# Reading a minibinder's interface with Invasion associated locus B

The starting design is a 72-residue minibinder modelled against Invasion associated locus B from Hyphomicrobiales.

Target sequence: MKTLLASAAAAFLVLQPWAANAQTGTVKSQHGAWAVVCDQPAGAAGEQCALLQNVVAEDRPEVGLSVLALKTADGKAQILRVLAPLGILLPNGLGLYVDGKDIGRAQFVRCFEDGCYAEVILDETLRQTLSSGKAATFIVFQTPEEGIGIPVELNGFAEGFAALP

Starting binder: MSYRDGQLPEGVTAREAAADYLRALEEDFGRDDPRYRRYHDSYARAAAHVTSDIELFAVVSNHYLRYLAARQ

Here is the predicted structure of the unmutated complex.
């Protein structure tokens, strides 16, 4: 009569590797009023970074902007992207003044429930303007005749943008 | 984390920033206050559209600044 010990190996199936490699974005550095924030989503080829500032209008604090400067993933362009609140006049676009000079307007590209995005190419001229300027003001329009100015600090933009990979 | 000074602390994750915002709402108002629910639901709607933690930083920072400004 054999009294063999049968090892039941099937009871240990709970030991599996956790695939918790989801990347969470982090603040990499602060440059004056600008932060470099980086992310590497699962499956992305590399880390993606942007230069970020959030601001509100002084006398209309419900009017807030998120301003991002970034390099596109294909490396072909540099983008200034602004999230603006709902309720603005879209055809007038997003205006920009730097040190009192009218730089131009960006078109709104798309709206979500939380706001509308405007984008512009950060060409060499615009990048140098933002890098050497002292103060910027974005303009959103509620009517064709009424713009709301939202001041943005340029201190740290040059250093922060140069820190983007 | 605090946005009162317009700065994001180095090393903070987007998830930590979001949790800190939601915690600040709860500590200020309490979960039973309609203001808590209003700010929480506004954040939740905005966060539903983000596709990256960079966008989540933008959403959290915007909502935190609007919340702080509205408390006055």

The binder's third helix lies across the target's strands, with Ile54 and Phe57 meeting around target Val37. An early binder loop forms backbone hydrogen bonds with target Val27, and the second helix reaches the target loop bearing Asp114.

Every structure and binding outcome here comes from computation, with no measurement behind it. Each variant is made from, and compared with, the best design so far, called the reference.

## 1. G6K/F57Y

Binder Gly6 has no steady target contact, while Phe57 rests on target Gly25, Thr26, Val27 and Val37. Suppose G6K/F57Y were present. Would predicted binding be poorer?

Yes, much poorer, and the binder cannot be placed reliably. A hydroxyl may suit the valine patch badly, or the loop may need glycine's flexibility.

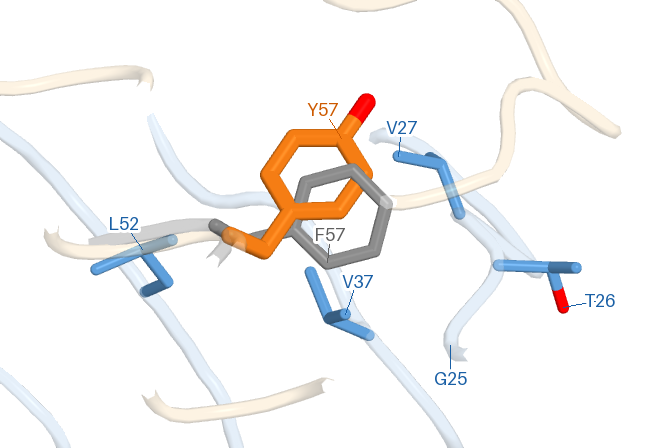
F57Y near target Val27 and Val37, with the old side chain gray, the new one orange and target residues blue. Dashes in these pictures mark polar contacts in a single prediction; some don't hold up in repeat predictions, and the text doesn't count them.

## 2. Q7Y/E55F

Binder Gln7 leans on target Gln30, and Glu55 makes no lasting contact. Were the binder to carry Q7Y/E55F, how would it fare?

Likely far worse than the reference. No dependable pose emerges, so contacts cannot show which aromatic ring is responsible.

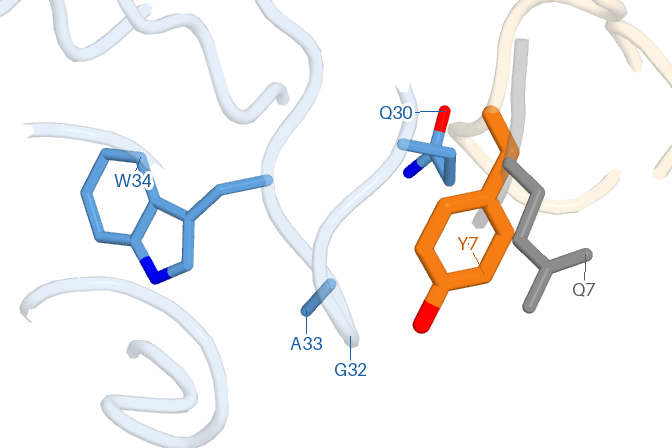
Q7Y with target Gln30, Ala33 and Trp34.

## 3. A14E/F57Y

Binder Ala14 shares a backbone hydrogen bond with target Gly25, beside the patch Phe57 covers. Which better describes A14E/F57Y: a stronger predicted binder than the reference, or a weaker one?

A much weaker one, with uncertain placement. Tyr57 recurs as a suspect, though the added charge could also matter.

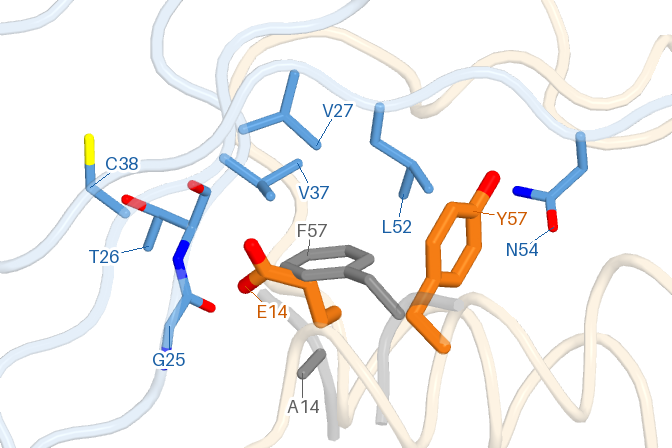
A14E/F57Y laid onto the earlier design's pose, with target Gly25, Val27 and Val37.

## 4. Q7N/E55I

Suppose Q7N/E55I shortened binder Gln7, which touches target Gln30, and made the noncontacting Glu55 hydrophobic. Would modelled binding suffer?

Yes, severely, leaving no trustworthy pose. Both variants that remove Glu55 fare badly, but both also alter Gln7, so the cause stays open.

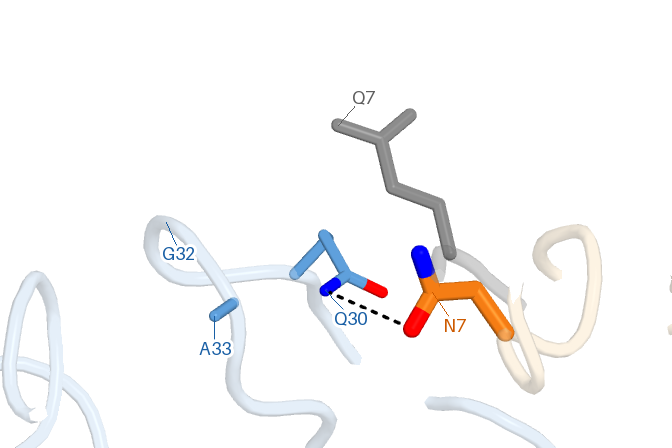
Q7N with target Gln30, Gly32 and Ala33.

## 5. D53T/F57Y

Binder Asp53 hydrogen-bonds to target Gly25 and Asp39, despite sharing the latter's charge. Phe57 covers the neighboring valines. How would D53T/F57Y fare?

Likely far worse than the reference, with no settled position. Any relief of charge repulsion seems outweighed by the loss of Asp53's other contacts, the tyrosine, or both.

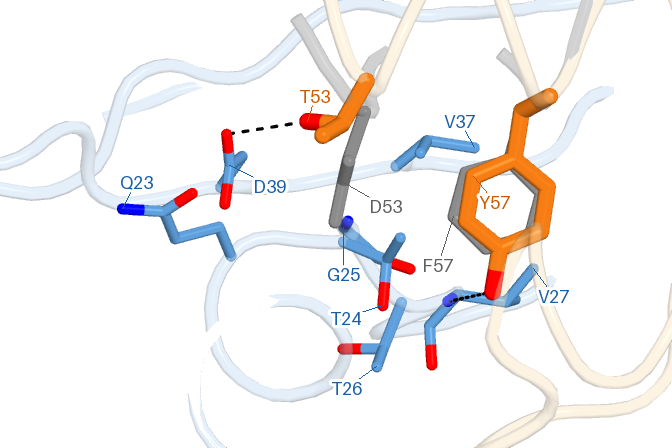
D53T/F57Y with target Gly25, Val27, Val37 and Asp39.

## 6. H49Y

Binder His49 only grazes target Glu113. Is H49Y predicted to bind more strongly or more weakly than the reference?

Far more weakly, and its pose is unreliable. A lone mutation at a marginal contact can therefore matter greatly, although the contacts do not explain why.

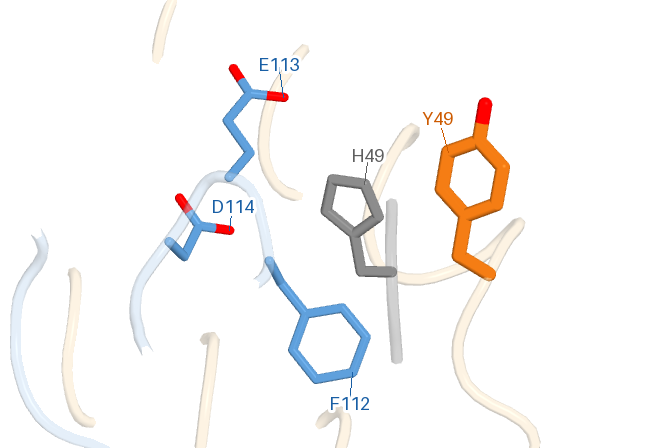
H49Y with target Phe112, Glu113 and Asp114.

## 7. R45Y/F57M

Binder Arg45 brushes target Glu113, and Phe57 sits against target Val27 and Val37. Suppose R45Y/F57M were present. Would predicted binding be poorer?

Yes, poorer, and the placement is doubtful. Flexible methionine may fill the patch less well than a flat ring, while tyrosine removes a positive charge near an acidic loop.

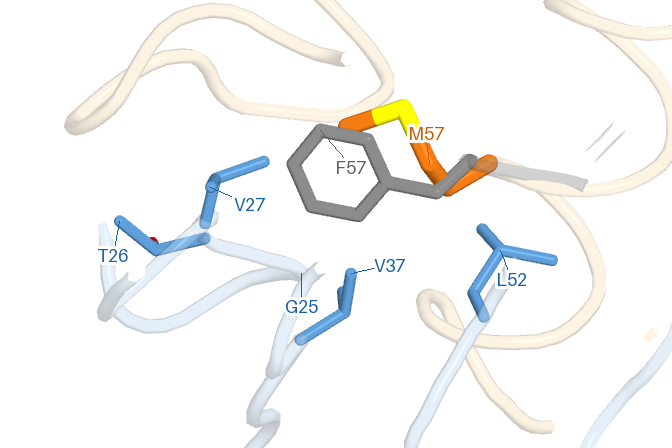
F57M with target Gly25, Val27 and Val37.

## 8. A46T/H49Y

Binder Ala46 touches target Asp114, and His49 just reaches target Glu113. Were the binder to carry A46T/H49Y, how would it fare?

Likely worse than the reference. The drop is smaller than with H49Y alone, but without a credible pose there is no structural explanation.

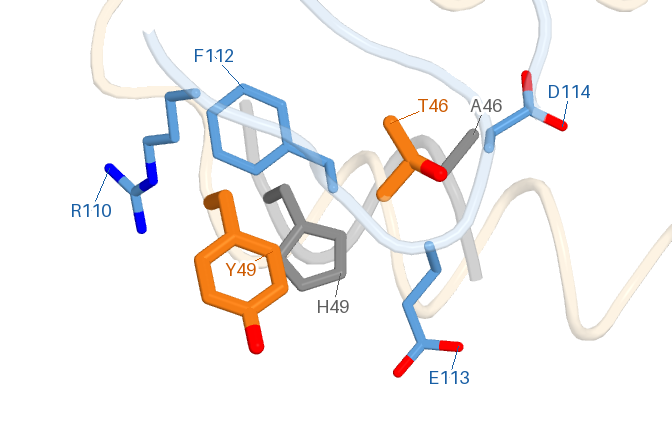
A46T/H49Y with target Arg110, Phe112, Glu113 and Asp114.

## 9. V12M/S42R

Binder Val12 bonds backbone to backbone with target Val27, while Ser42 has no steady partner. Is V12M/S42R a stronger or a weaker predicted binder?

A stronger one, and it becomes the reference. Met12 keeps the backbone bond, and Arg42 finds no lasting contact. The gains lie elsewhere: binder Asn62 and His63 hydrogen-bond to target Leu65 and Asp114, respectively, and binder Arg66 meets target Gly64. The benefit seems indirect and cannot be assigned to either mutation.

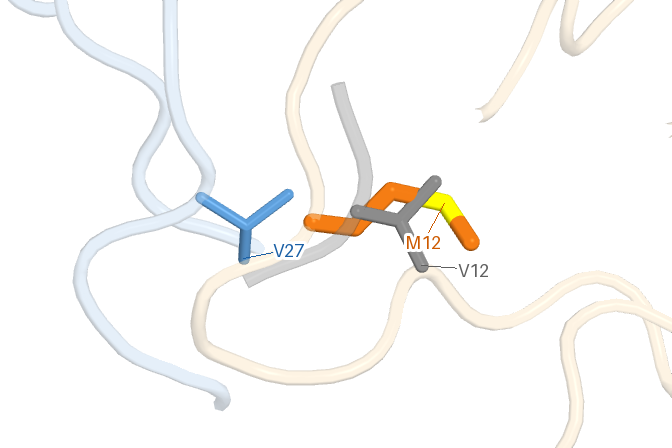
V12M beside target Val27.

## 10. H49R/N62L

Binder His49 skims target Glu113, and Asn62 hydrogen-bonds to the backbone of target Leu65. Suppose H49R/N62L were present. Would predicted binding be poorer?

No, better, and both mutations are carried forward. Arg49 lies against target Phe112 and forms a salt bridge with target Asp114, while Leu62 rests on target Asn54. The binder's first residues also engage target Val56, Ala57 and Glu58, although His63 loses its hydrogen bond. Arginine plausibly suits a site combining an aromatic ring with an acid, but Leu62 may contribute too.

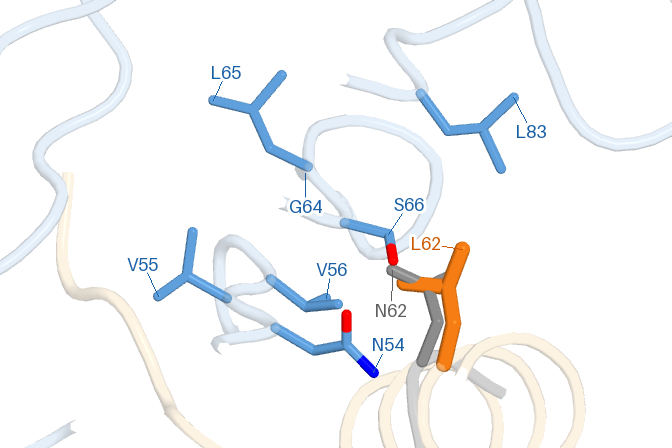
N62L with target Asn54, Leu65 and Leu83.

## 11. R15M/I54T

Binder Arg15 touches target Thr24, and Ile54 nestles among target Val37, Cys38, Asp39, Gln48 and Cys49. How would R15M/I54T fare?

Likely far worse than the reference. Met15 scarcely reaches Thr24. Thr54 keeps target Val37 and Cys38 and meets Ala50, but loses the rest, and contacts at the binder's N-terminus disappear. Threonine is probably too small and polar here, though its effect is not isolated.

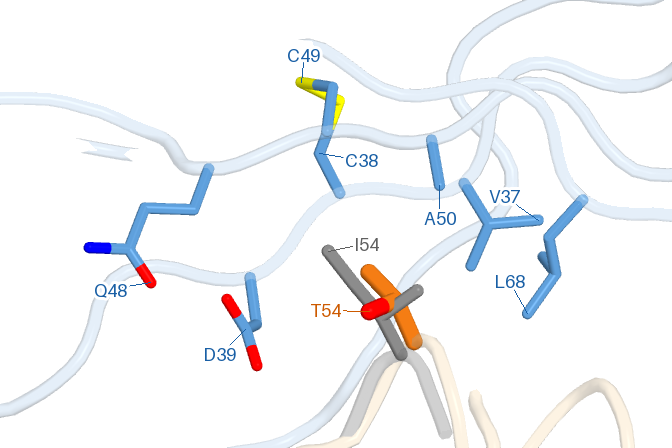
I54T with target Val37, Cys38, Gln48 and Ala50.

## 12. L8Q/L65V

Binder Leu8 contacts target Val27, Ala35 and Leu52, while binder Leu65 spans target Asn54, Val55 and Val56. Is L8Q/L65V expected to bind more strongly or more weakly?

Much more weakly. The pose shifts and N-terminal contacts are lost. Gln8 gains a backbone bond to target Gln30 but gives up Leu52, and Val65 retains only Val56. A polar group on a greasy patch and a shorter reach could both hurt.

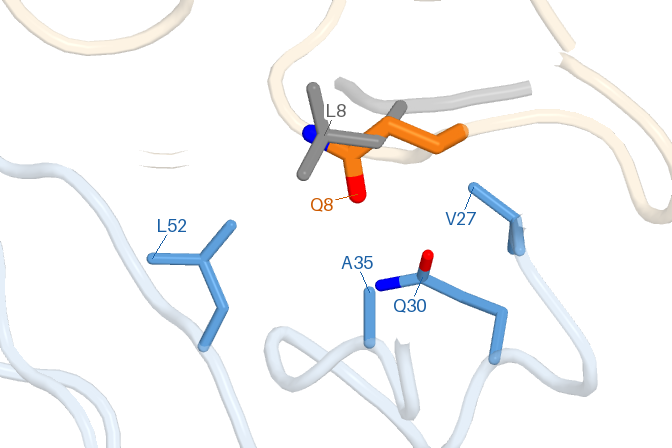
L8Q with target Val27, Gln30, Ala35 and Leu52.

## 13. R23W/R45Q

Binder Arg23 has no steady target contact, whereas Arg45 now forms a salt bridge with target Glu113. Suppose R23W/R45Q were present. Would predicted binding be poorer?

No, about as good as before, and the reference stays. Trp23 remains unengaged, and Gln45 still touches Glu113. Binder Arg4 also loses its salt bridge, while Gln7 and His63 gain hydrogen bonds. The Arg45 bridge appears dispensable, or at least compensated.

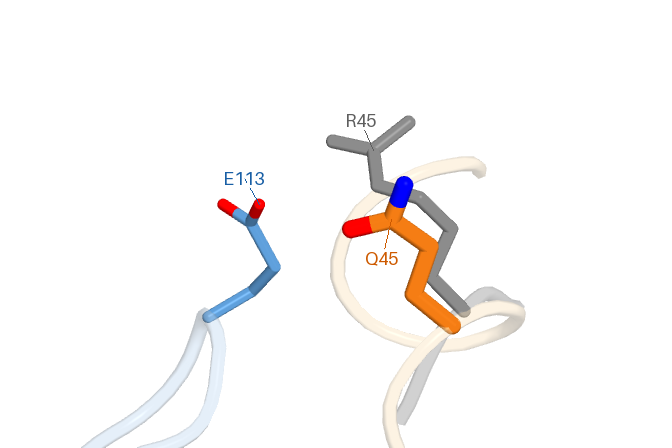
R45Q beside target Glu113.

## 14. A14V/R49Y

Binder Ala14 bonds to the backbone of target Gly25, and Arg49 engages target Phe112 and Asp114. Were the binder to carry A14V/R49Y, how would it fare?

Likely worse than the reference. Val14 preserves the backbone bond. Tyr49 touches both of arginine's partners but offers Asp114 only a neutral hydrogen bond. The lost charge may matter, even though binder Arg42 now pairs with Asp114, and valine could also contribute.

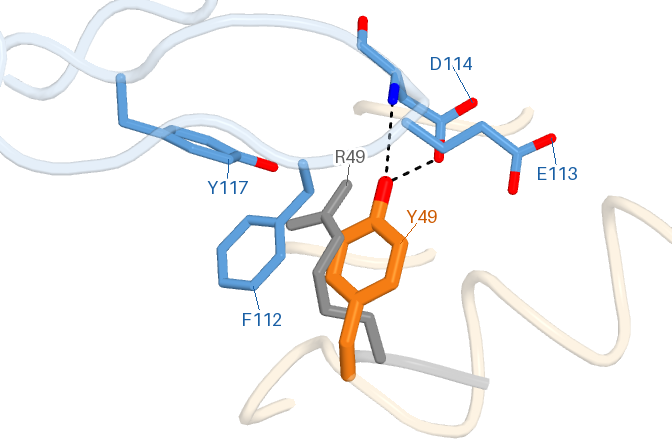
R49Y with target Phe112, Asp114 and Tyr117.

## 15. Q7L

In the current reference, binder Gln7 has no steady contact. Is Q7L a stronger predicted binder or a weaker one?

A stronger one, and it becomes the reference. Leu7 lightly touches target Gln30, and binder Arg66 gains target Val56. The mutation alone earns the credit, but such modest contacts hardly explain it. Leucine may help the loop settle.

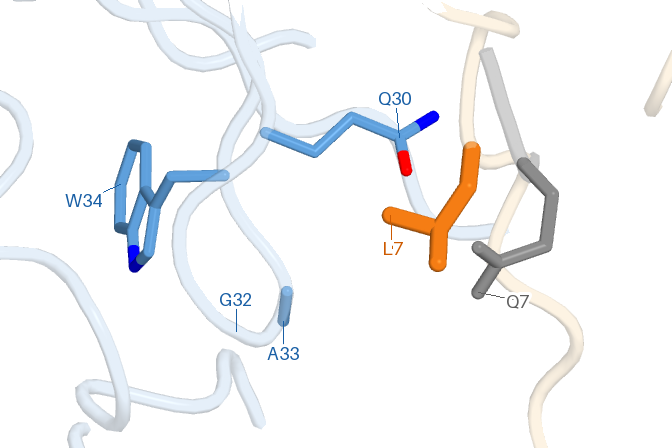
Q7L with target Gln30, Ala33 and Trp34.

## 16. G11N/F57E

Binder Gly11 shares a backbone hydrogen bond with target Val27, which Phe57 also covers, along with target Gly25, Thr26 and Val37. Suppose G11N/F57E were present. Would modelled binding be poorer?

Yes, far poorer. The binder shifts, Asn11 loses the backbone bond, and Glu57 keeps only Val37. A carboxylate probably sits badly against valines, and the loop may depend on glycine's shape.

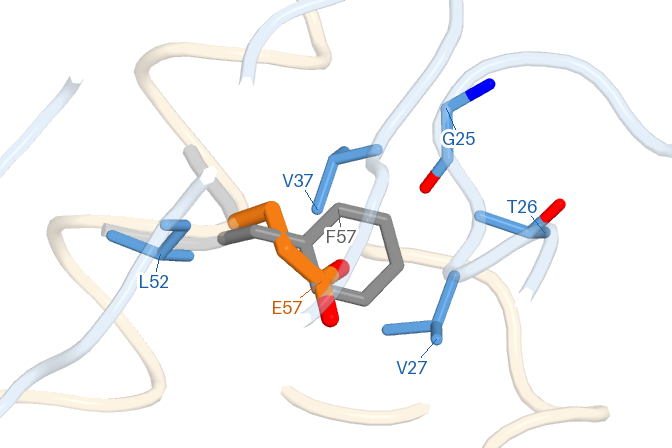
F57E with target Val27, Val37 and Leu52.

## 17. S61L/H63Y

Binder Ser61 hydrogen-bonds to target Asn54, and binder His63, in this reference, to target Asp114. How would S61L/H63Y fare?

Likely far worse than the reference. Leu61 touches Asn54 without a hydrogen bond, while Tyr63 bonds to the backbone of Asp114. Despite gains elsewhere, the binder's N-terminus loses its hold on target Val56, Ala57 and Glu58. The added bulk may disturb how the helix sits.

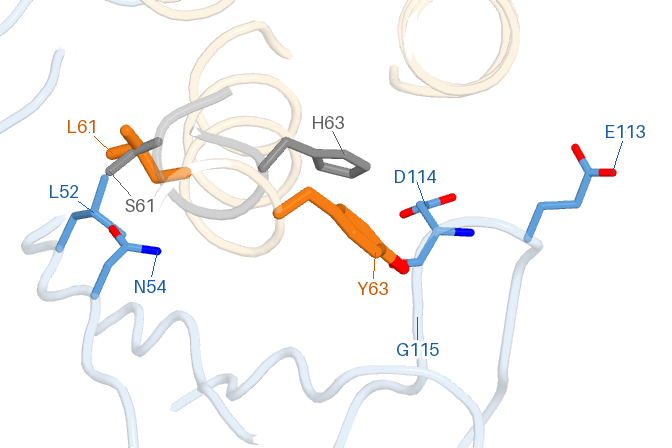
S61L/H63Y with target Leu52, Asn54 and Asp114.

## 18. D5V/L8P

Binder Asp5 grazes target Ala33, Asn54 and Val55. Leu8 rests on target Val27 and bonds through its backbone to target Gln30. Is D5V/L8P predicted to be stronger or weaker than the reference?

Stronger, and both mutations are kept. Val5 lies against target Gln53, Val55 and Glu153. Pro8 preserves leucine's contacts and adds target Ala35. Binder Phe57 gains target Leu52, although binder Asp53 loses its hydrogen bonds. Valine favors strands and removes a negative charge near Glu153, while proline may stiffen the loop and keep it nonpolar. Their shares cannot be separated.

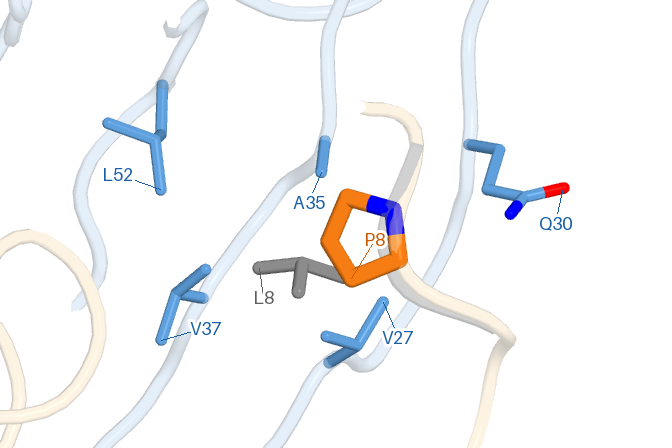
L8P with target Val27, Gln30 and Ala35.

## What this target wants from a binder

The best design combines D5V, Q7L, L8P, V12M, S42R, H49R and N62L. It is predicted to bind far better than the start, with a confidently modelled interface.

Final binder: MSYRVGLPPEGMTAREAAADYLRALEEDFGRDDPRYRRYHDRYARAAARVTSDIELFAVVSLHYLRYLAARQ

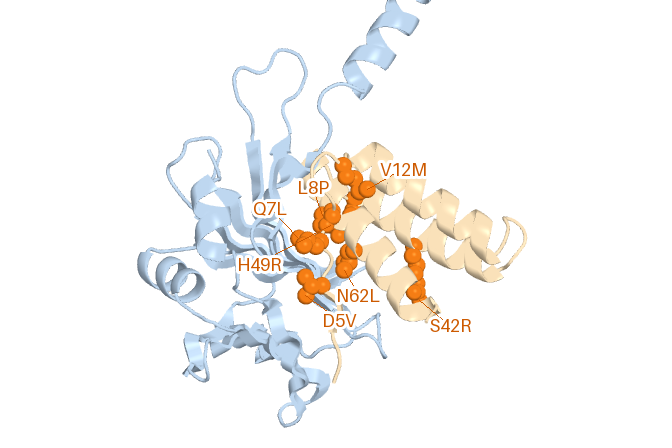
The final complex, with the target pale blue, the binder pale orange and side chains that differ from the start as orange spheres.

The predictions favor a hydrophobic center on the binder's third helix: Phe57 over target Val27, Val37 and Leu52, Ile54 beside it, and Leu62 and Leu65 along target Asn54 to Val56, with small, polar Ser61 bonding to target Asn54.

They also favor backbone pairing. The binder's N-terminal stretch runs along target Asn54 to Glu58, with nonpolar Val5, Leu7 and Pro8 leading into a loop where Gly11 and Met12 bond to target Val27. At the target's acidic Asp114 loop, binder position 49 does best with arginine, while the charge at 45 seems less important.

The predictions argue against replacing binder Phe57, putting tyrosine at 49, adding polarity at 8 or 54, shortening Leu65, replacing Gly11 or Glu55, or enlarging 61 and 63 together. Most of these warnings come from paired mutations, so they identify likely causes without isolating them.